# An antibody Fv against a Thermus excisionase family protein

Target, an excisionase family DNA binding domain-containing protein from Thermus: MPGELLTTEEVAKRLKISVFFVRRKIREGALPAIKLGKEWRVREEDLDLFLARFSKSPLADTAKESQ

Starting Fv: VH: QVQLVQSGAEVKKPGSSVKVSCKASGGTDNVYIFSWVRQAPGQGLEWMGWIIDVFEKTNYAQKFQGRVIITADESSNTAYMELNSLKSEDTAVYYCAKDFLVMYDKGQSTFFLVIEIWGQGTMVTVSS VL: DIVLTQTPLSLPVSLGDQASISCRSSQSLLNSNGNNLLHWYLQKPGQSPKLLIYKASNRVSGVPDRFSGSGSGTDFTLKISRVEAEDLGVYFCSQTLREDSITFGAGTKLELK

Predicted starting complex, target first:
Amino acid sequence: MPGELLTTEEVAKRLKISVFFVRRKIREGALPAIKLGKEWRVREEDLDLFLARFSKSPLADTAKESQ
Amino acid sequence: QVQLVQSGAEVKKPGSSVKVSCKASGGTDNVYIFSWVRQAPGQGLEWMGWIIDVFEKTNYAQKFQGRVIITADESSNTAYMELNSLKSEDTAVYYCAKDFLVMYDKGQSTFFLVIEIWGQGTMVTVSS
Amino acid sequence: DIVLTQTPLSLPVSLGDQASISCRSSQSLLNSNGNNLLHWYLQKPGQSPKLLIYKASNRVSGVPDRFSGSGSGTDFTLKISRVEAEDLGVYFCSQTLREDSITFGAGTKLELK
Repeated sequence: MPGELLTTEEVAKRLKISVFFVRRKIREGALPAIKLGKEWRVREEDLDLFLARFSKSPLADTAKESQ
Repeated sequence: QVQLVQSGAEVKKPGSSVKVSCKASGGTDNVYIFSWVRQAPGQGLEWMGWIIDVFEKTNYAQKFQGRVIITADESSNTAYMELNSLKSEDTAVYYCAKDFLVMYDKGQSTFFLVIEIWGQGTMVTVSS
Repeated sequence: DIVLTQTPLSLPVSLGDQASISCRSSQSLLNSNGNNLLHWYLQKPGQSPKLLIYKASNRVSGVPDRFSGSGSGTDFTLKISRVEAEDLGVYFCSQTLREDSITFGAGTKLELK
């Protein structure tokens, strides 16, 4: 099932980062997003997949946890 | 295998600044989380801060707030740590390290990290 | 500010001995998902620290099974069932419960008698 759709402001607040960086990553194609009118929306599952990239470890077998 | 290579040793005068670099290589993904940790001679380990290089998201230890600046260059997989207003007490080996995200608690917007792979260290000596 | 207290600070052993190192936290390291965010490192002389165990009990790749970690909440133990020469050095515990306040124990030096 697709997850919740997040605005760029909601993504920025969740990660405690600048909305500028979120929008930049969308424009670069690094963070998948859907444009609804003039606003971007990010599927929660795509954000989770993006964050899972930081969980890679050559020494440890880890799983990302999301709420 | 991920490897972290740091810039060479430095000798600095009190009141000056130092900037140490740390280049990550050998991985298959250019997404890194870097920590900086220092160790004074004969002493324990002291975490200074971390950065998520993709977003330049940083967290600093309270002790170093206002004196440390951690930056990253995503295109070169390089992190930098700059420590300003150096004192003799800042004489230490400065390590960069690659962290991994062990979990993310979205309800608290909290990243839980583990410091995993360490660079070779950079000796910074502060003396008159 | 989470303080980690290691005991003993120096642990003299003979090769083949069992060794036990304690790490006590000033507050619980158990997060909302039931994970203990306490990790163990070994620093051999002249070397960088190396991760041995993460989340109290998970050995990383290449760490022998003679190393085991246990404990929960505030009290944690690292055990070495049969000390070998390559195990000598300083052991540190570390906690990552708070993303803006990572701390380390003072270290336990495992050394020959």

The site was largely helical. Target Leu15, Ile17, Phe50, Leu51 and Phe54 offered a hydrophobic surface to the VH loops, bordered by charged residues such as Arg14, Lys16, Arg53 and Lys56. Binder residues are marked VH or VL, and numbering runs sequentially along each chain rather than by an antibody convention. All structures and binding effects were computed, not measured. Each variant was built on and compared with the reference, the best design up to that point.

## CDR-H3, CDR-H1 and the VL edge

Variant 1 combined VH V31N+Y104W+E116D with VL V60D. Originally, VH Val31 had no stable contact, VH Tyr104 hydrogen-bonded to the target Arg14 backbone and touched Leu15 and Leu51, VH Glu116 hydrogen-bonded to target Ser57, and VL Val60 rested on target Leu59. The predicted effect was favorable for binding, and this became the reference.

In a shifted pose, VH Asn31 reached target Phe54, VH Trp104 covered target Arg14, Leu15, Leu47 and Leu51, and both new aspartates formed salt bridges with target Lys56. Charge pairing plausibly helped, although no substitution could be credited individually.

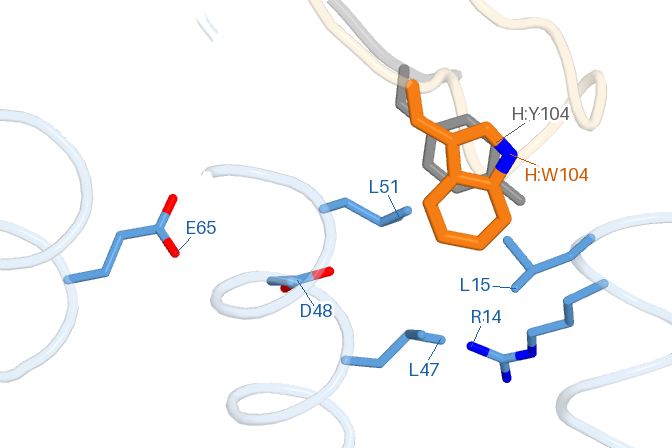
VH Y104W beside target Arg14, Leu15, Leu47 and Leu51, with the old side chain gray, the new one orange and target residues blue. Dashes in these pictures mark polar contacts in a single prediction; the text follows the consensus of the predictions, so the two can differ.

Variant 2, VH D29Y, replaced an aspartate lying against target Arg53. With it, the binder was expected to bind more tightly, and it became the reference. VH Tyr29 retained that contact, reached target Pro58 and hydrogen-bonded to target Thr62, while VH Asn31 gained a hydrogen bond to target Arg53. The ring probably covered surface beyond the aspartate's reach.

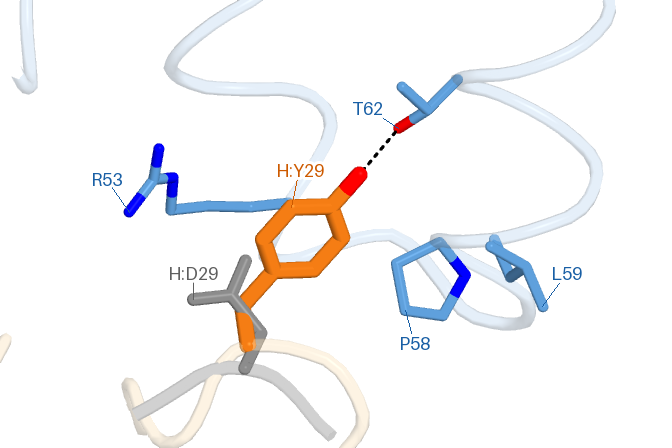
VH D29Y with target Arg53, Pro58 and Thr62.

## The VH loops around target Phe54

Variant 3 carried VH Y29L+F55W+K57E+F100I. Besides the VH Tyr29 contacts, this involved VH Phe55 on target Leu15, Ile17, Phe50 and Leu51, VH Lys57 bonded to the target backbone at Leu15 and Lys16, and VH Phe100 on target Ser55 and Lys56. The modelled hold on the target loosened greatly. No reliable pose emerged, so the cause was uncertain, though glutamate cannot donate hydrogen bonds to backbone carbonyls as lysine can.

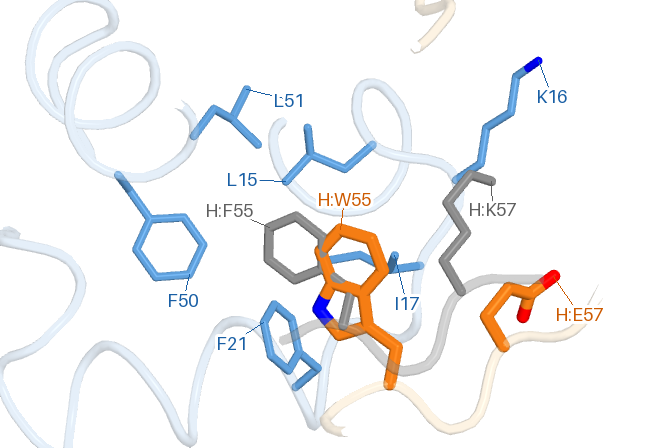
VH F55W+K57E with target Leu15, Lys16, Ile17 and Phe50.

Variant 4 was VH N31D+L101M. VH Asn31 had contacted target Arg53 and Phe54, while VH Leu101 touched target Leu51 and Phe54 and paired with the latter's backbone. According to the prediction, the binder became far worse at holding the target. VH Met101 preserved the leucine's contacts and VH Asp31 formed a salt bridge with target Arg53, but VH Tyr29 lost its partners, which may have outweighed the new bridge.

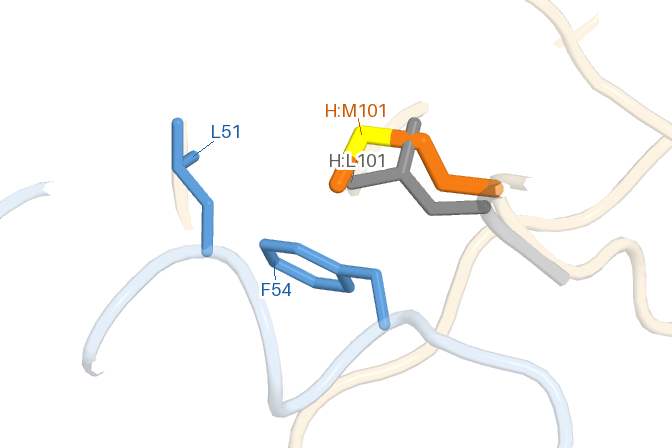
VH L101M with target Leu51 and Phe54.

Variant 5, VH Y29R+F100L, replaced the rings lying against target Arg53 and Pro58 and against target Ser55 and Lys56, respectively. The change sharply decreased predicted affinity, and the complex could not be modelled with confidence. Lost aromatic packing or repulsion from target Arg53 might have contributed.

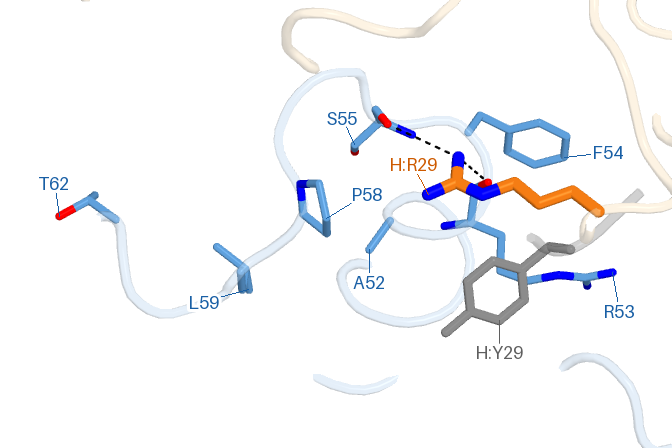
VH Y29R with target Arg53, Pro58 and Thr62.

Variant 6 joined VH T28I+L101I to VL Y54H+E99I. VH Thr28 had touched target Leu59, and VH Leu101 target Leu51 and Phe54; VL Tyr54 and VL Glu99 only grazed target Lys56 and Lys16, respectively. The computed effect was strongly unfavorable for binding. VH Ile28 kept its contact, but VH Ile101 and VH Phe55 both lost target Leu51, and neither new VL residue engaged steadily. Isoleucine's branching near the backbone may have fitted poorly at VH 101, although it was not tested alone.

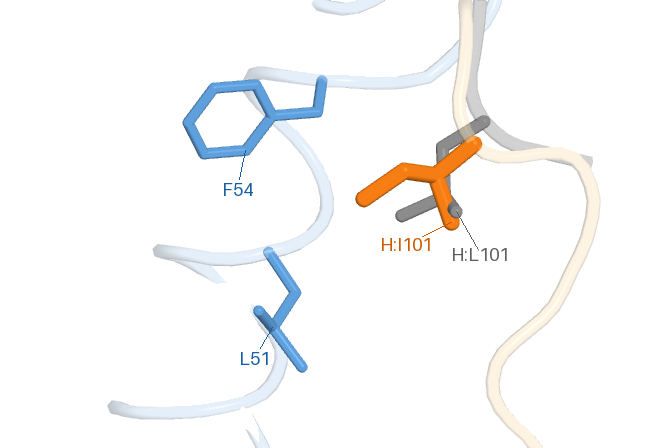
VH L101I with target Leu51 and Phe54.

Variant 7, VH I33V, shortened a side chain resting on target Phe54 by one carbon. The binder was expected to bind much less tightly. VH Val33 made no lasting contact, the pose shifted, and VH Tyr29 came away from the target. New contacts, including a salt bridge from VH Glu56 to target Arg24, did not compensate. The isoleucine's extra reach probably helped seat the whole loop.

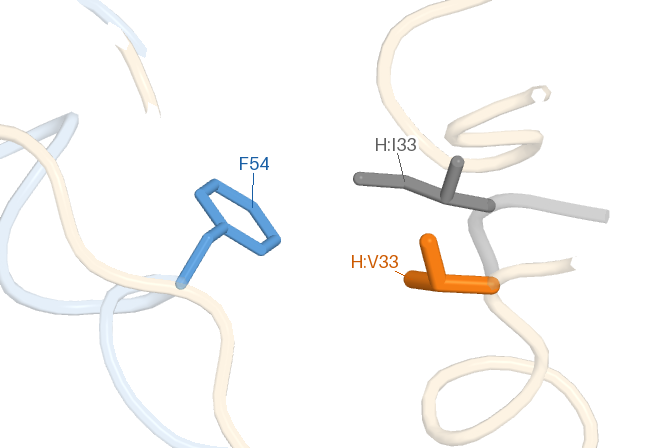
VH I33V with target Phe54.

## CDR-H3 and its charged neighbors

Variant 8, VH W104Y, restored tyrosine where tryptophan covered target Arg14, Leu15, Leu47 and Leu51. The predicted hold was essentially unchanged, and the reference kept tryptophan. Tyrosine gave up target Leu47 but recovered the hydrogen bond to the target Arg14 backbone, apparently an even trade. This suggested that the gain in variant 1 had come mainly from its other substitutions.

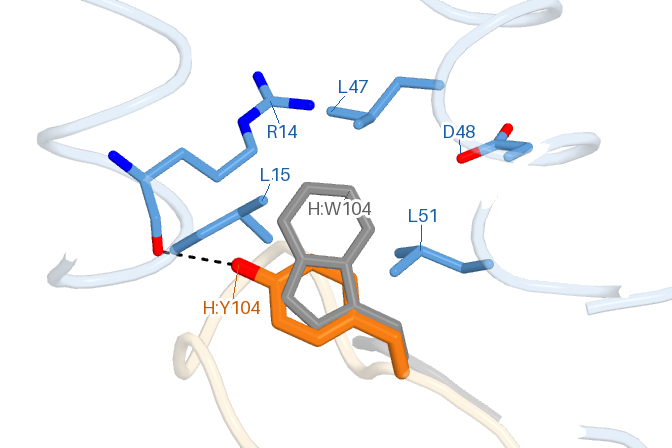
VH W104Y with target Arg14, Leu15, Leu47 and Leu51.

Variant 9, VH N31D+W104Y, paired that reversion with replacement of the asparagine beside target Arg53 and Phe54. According to the prediction, this made the binder much worse at holding the target. VH Asp31 again bridged to target Arg53, while hydrogen bonds from VH Tyr29 to target Thr62 and from VH Lys57 to target Leu15 disappeared. Since the reversion alone was neutral, VH N31D was the likely cause, consistent with variant 4. An added salt bridge need not repay the cost of stripping water from a charge.

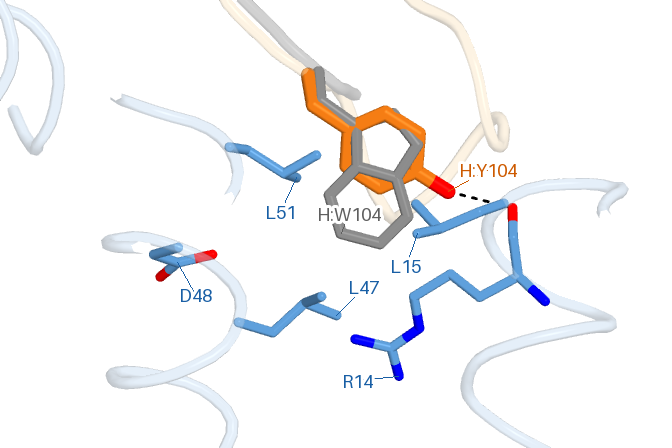
VH W104Y with target Arg14, Leu15 and Leu51.

Variant 10 was VH D53N+K106T. VH Asp53 had only brushed target Phe54, whereas VH Lys106 touched target Glu44 and formed a salt bridge with target Asp48. The change increased computed affinity, and both substitutions entered the reference.

VH Asn53 remained marginal, VH Thr106 settled against target Arg14 and Leu47, and VH Trp104 now hydrogen-bonded to target Asp48 and reached Ala52. VH Tyr29 and VH Asn31 lost their hydrogen bonds to the target, so these were apparently dispensable. The smaller threonine may have let the tryptophan sit better, but the two substitutions were never separated.

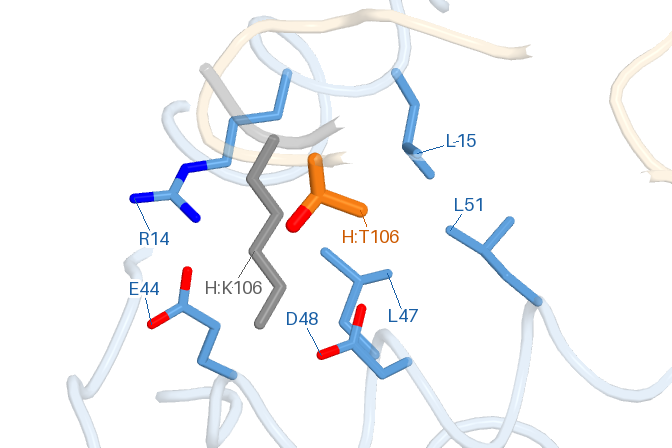
VH K106T with target Arg14, Glu44, Leu47 and Asp48.

Variant 11, VH D116T, replaced one of the aspartates paired with target Lys56. The predicted effect was unfavorable for binding. VH Thr116 found no stable partner, and a salt bridge between VL Glu99 and target Lys16 also vanished. Target Lys56 thus seemed to favor a negative charge here, even with VL Asp60 present.

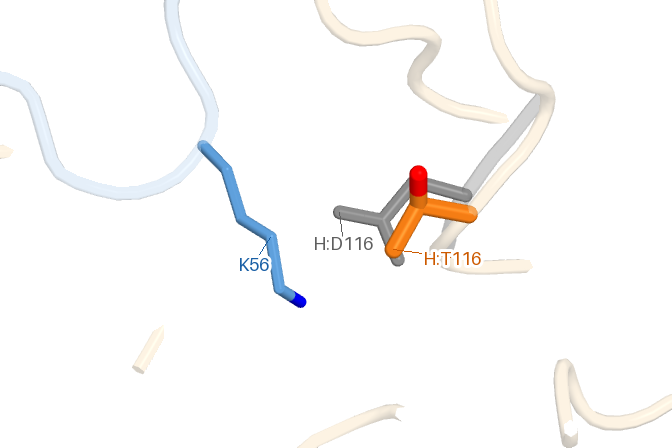
VH D116T with target Lys56.

## The hydrophobic surface and its rim

Variant 12 carried VH T28I+Y32F+L101G+F111Y. In that order, the old residues had touched target Leu59, skimmed Phe54, pressed against Leu51 and Phe54, and rested on Leu15. The binder was expected to bind far less tightly, and no dependable pose was obtained. Glycine at VH 101 was a plausible cause, since it removed a central side chain and could loosen a segment paired with the target backbone.

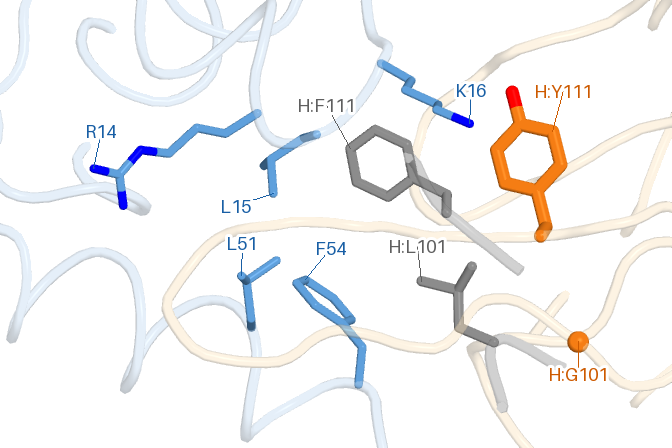
VH L101G+F111Y with target Leu15, Leu51 and Phe54.

Variant 13, VH Y32W, enlarged a residue in only glancing contact with target Phe54. The modelled hold loosened markedly. Tryptophan made similarly little contact, while VH Val54 lost target Lys25 and VH Ser109 gained packing against target Arg14. These small changes did not explain so large an effect.

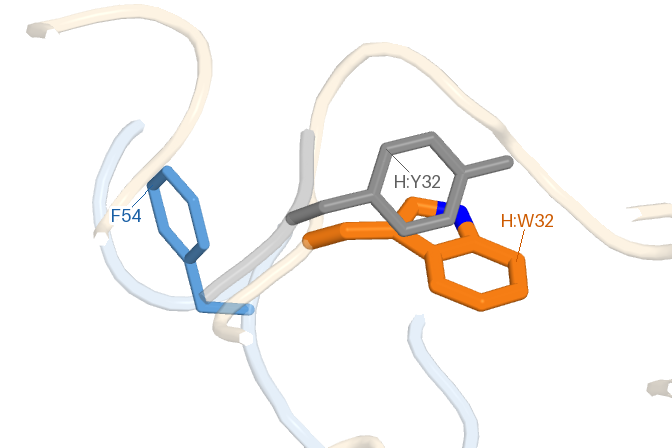
VH Y32W with target Phe54.

Variant 14 was VH Y29V+F100Q+W104Y+T106E. The old residues had contacted, respectively, target Arg53 and Pro58; Ser55 and Lys56; Asp48, Leu51 and Ala52; and Arg14 and Leu47. The change greatly decreased predicted affinity and left the binder's placement uncertain. Possible reasons included the loss of two rings and a new negative charge near target Glu44 and Asp48.

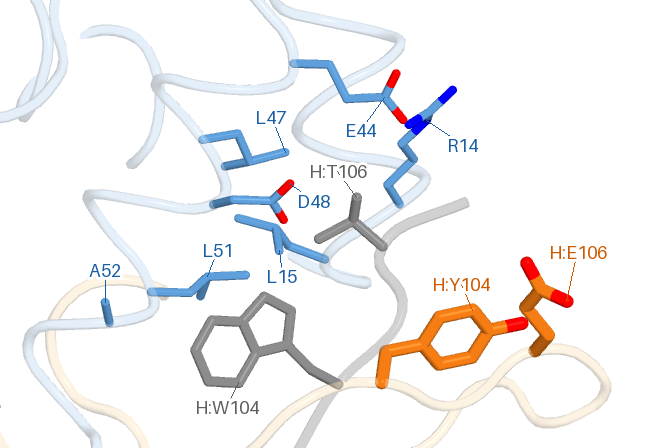
VH W104Y+T106E, laid onto the reference pose, with target Arg14, Glu44, Leu47 and Asp48.

Variant 15 combined VH V54G+K57R+F111L with VL D60G. VH Val54 had touched target Lys25, VH Lys57 target Ile17 and the Leu15 backbone, and VH Phe111 target Leu15, while VL Asp60 paired with target Lys56. The computed effect was highly unfavorable for binding. Without a trustworthy pose, reduced packing and the missing charge could only be suspected.

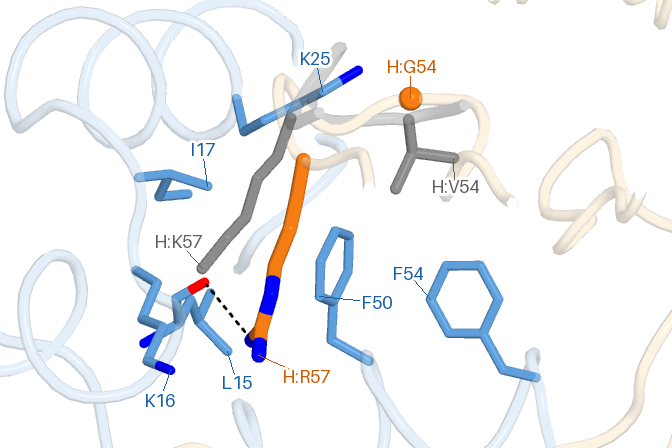
VH V54G+K57R with target Leu15, Ile17 and Lys25.

## The whole interface

The best design was variant 10, which differed from the start by VH D29Y+V31N+D53N+Y104W+K106T+E116D and VL V60D. It was predicted to bind far better than the starting Fv, with a confidently modelled interface.

Final Fv: VH: QVQLVQSGAEVKKPGSSVKVSCKASGGTYNNYIFSWVRQAPGQGLEWMGWIINVFEKTNYAQKFQGRVIITADESSNTAYMELNSLKSEDTAVYYCAKDFLVMWDTGQSTFFLVIDIWGQGTMVTVSS VL: DIVLTQTPLSLPVSLGDQASISCRSSQSLLNSNGNNLLHWYLQKPGQSPKLLIYKASNRDSGVPDRFSGSGSGTDFTLKISRVEAEDLGVYFCSQTLREDSITFGAGTKLELK

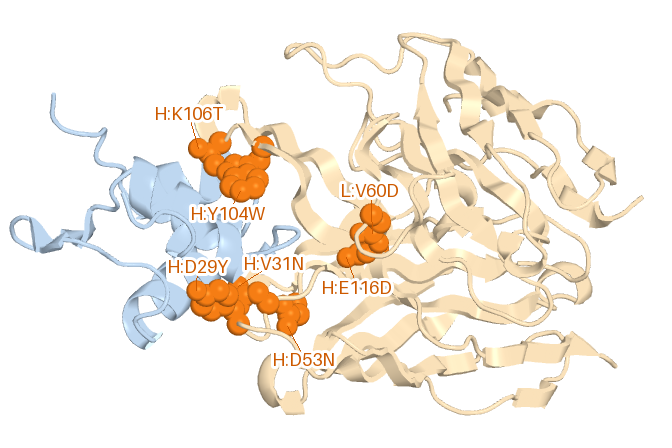
The final complex, with the target pale blue, the binder pale orange and side chains differing from the start as orange spheres.

The predictions favored closely fitted hydrophobic side chains at the center: VH Ile33, Ile52 and Leu101 around target Phe54, and VH Phe55 and Phe111 on target Leu15. At the rim, they favored tyrosine at VH 29 against target Arg53 and Pro58, and aspartate at VH 116 facing target Lys56. The best design also used VL Asp60 for that lysine, VH Lys57 for the target backbone, and neutral residues at VH 31, 53 and 106, though none was tested alone. At VH 104, tryptophan and tyrosine served about equally while VH 106 was lysine.

The predictions argued against shortening VH Ile33, enlarging VH Tyr32 or neutralizing VH Asp116, and probably against aspartate at VH 31. Every variant that replaced VH Tyr29, Phe100 or Leu101 also fared much worse, although always alongside other substitutions.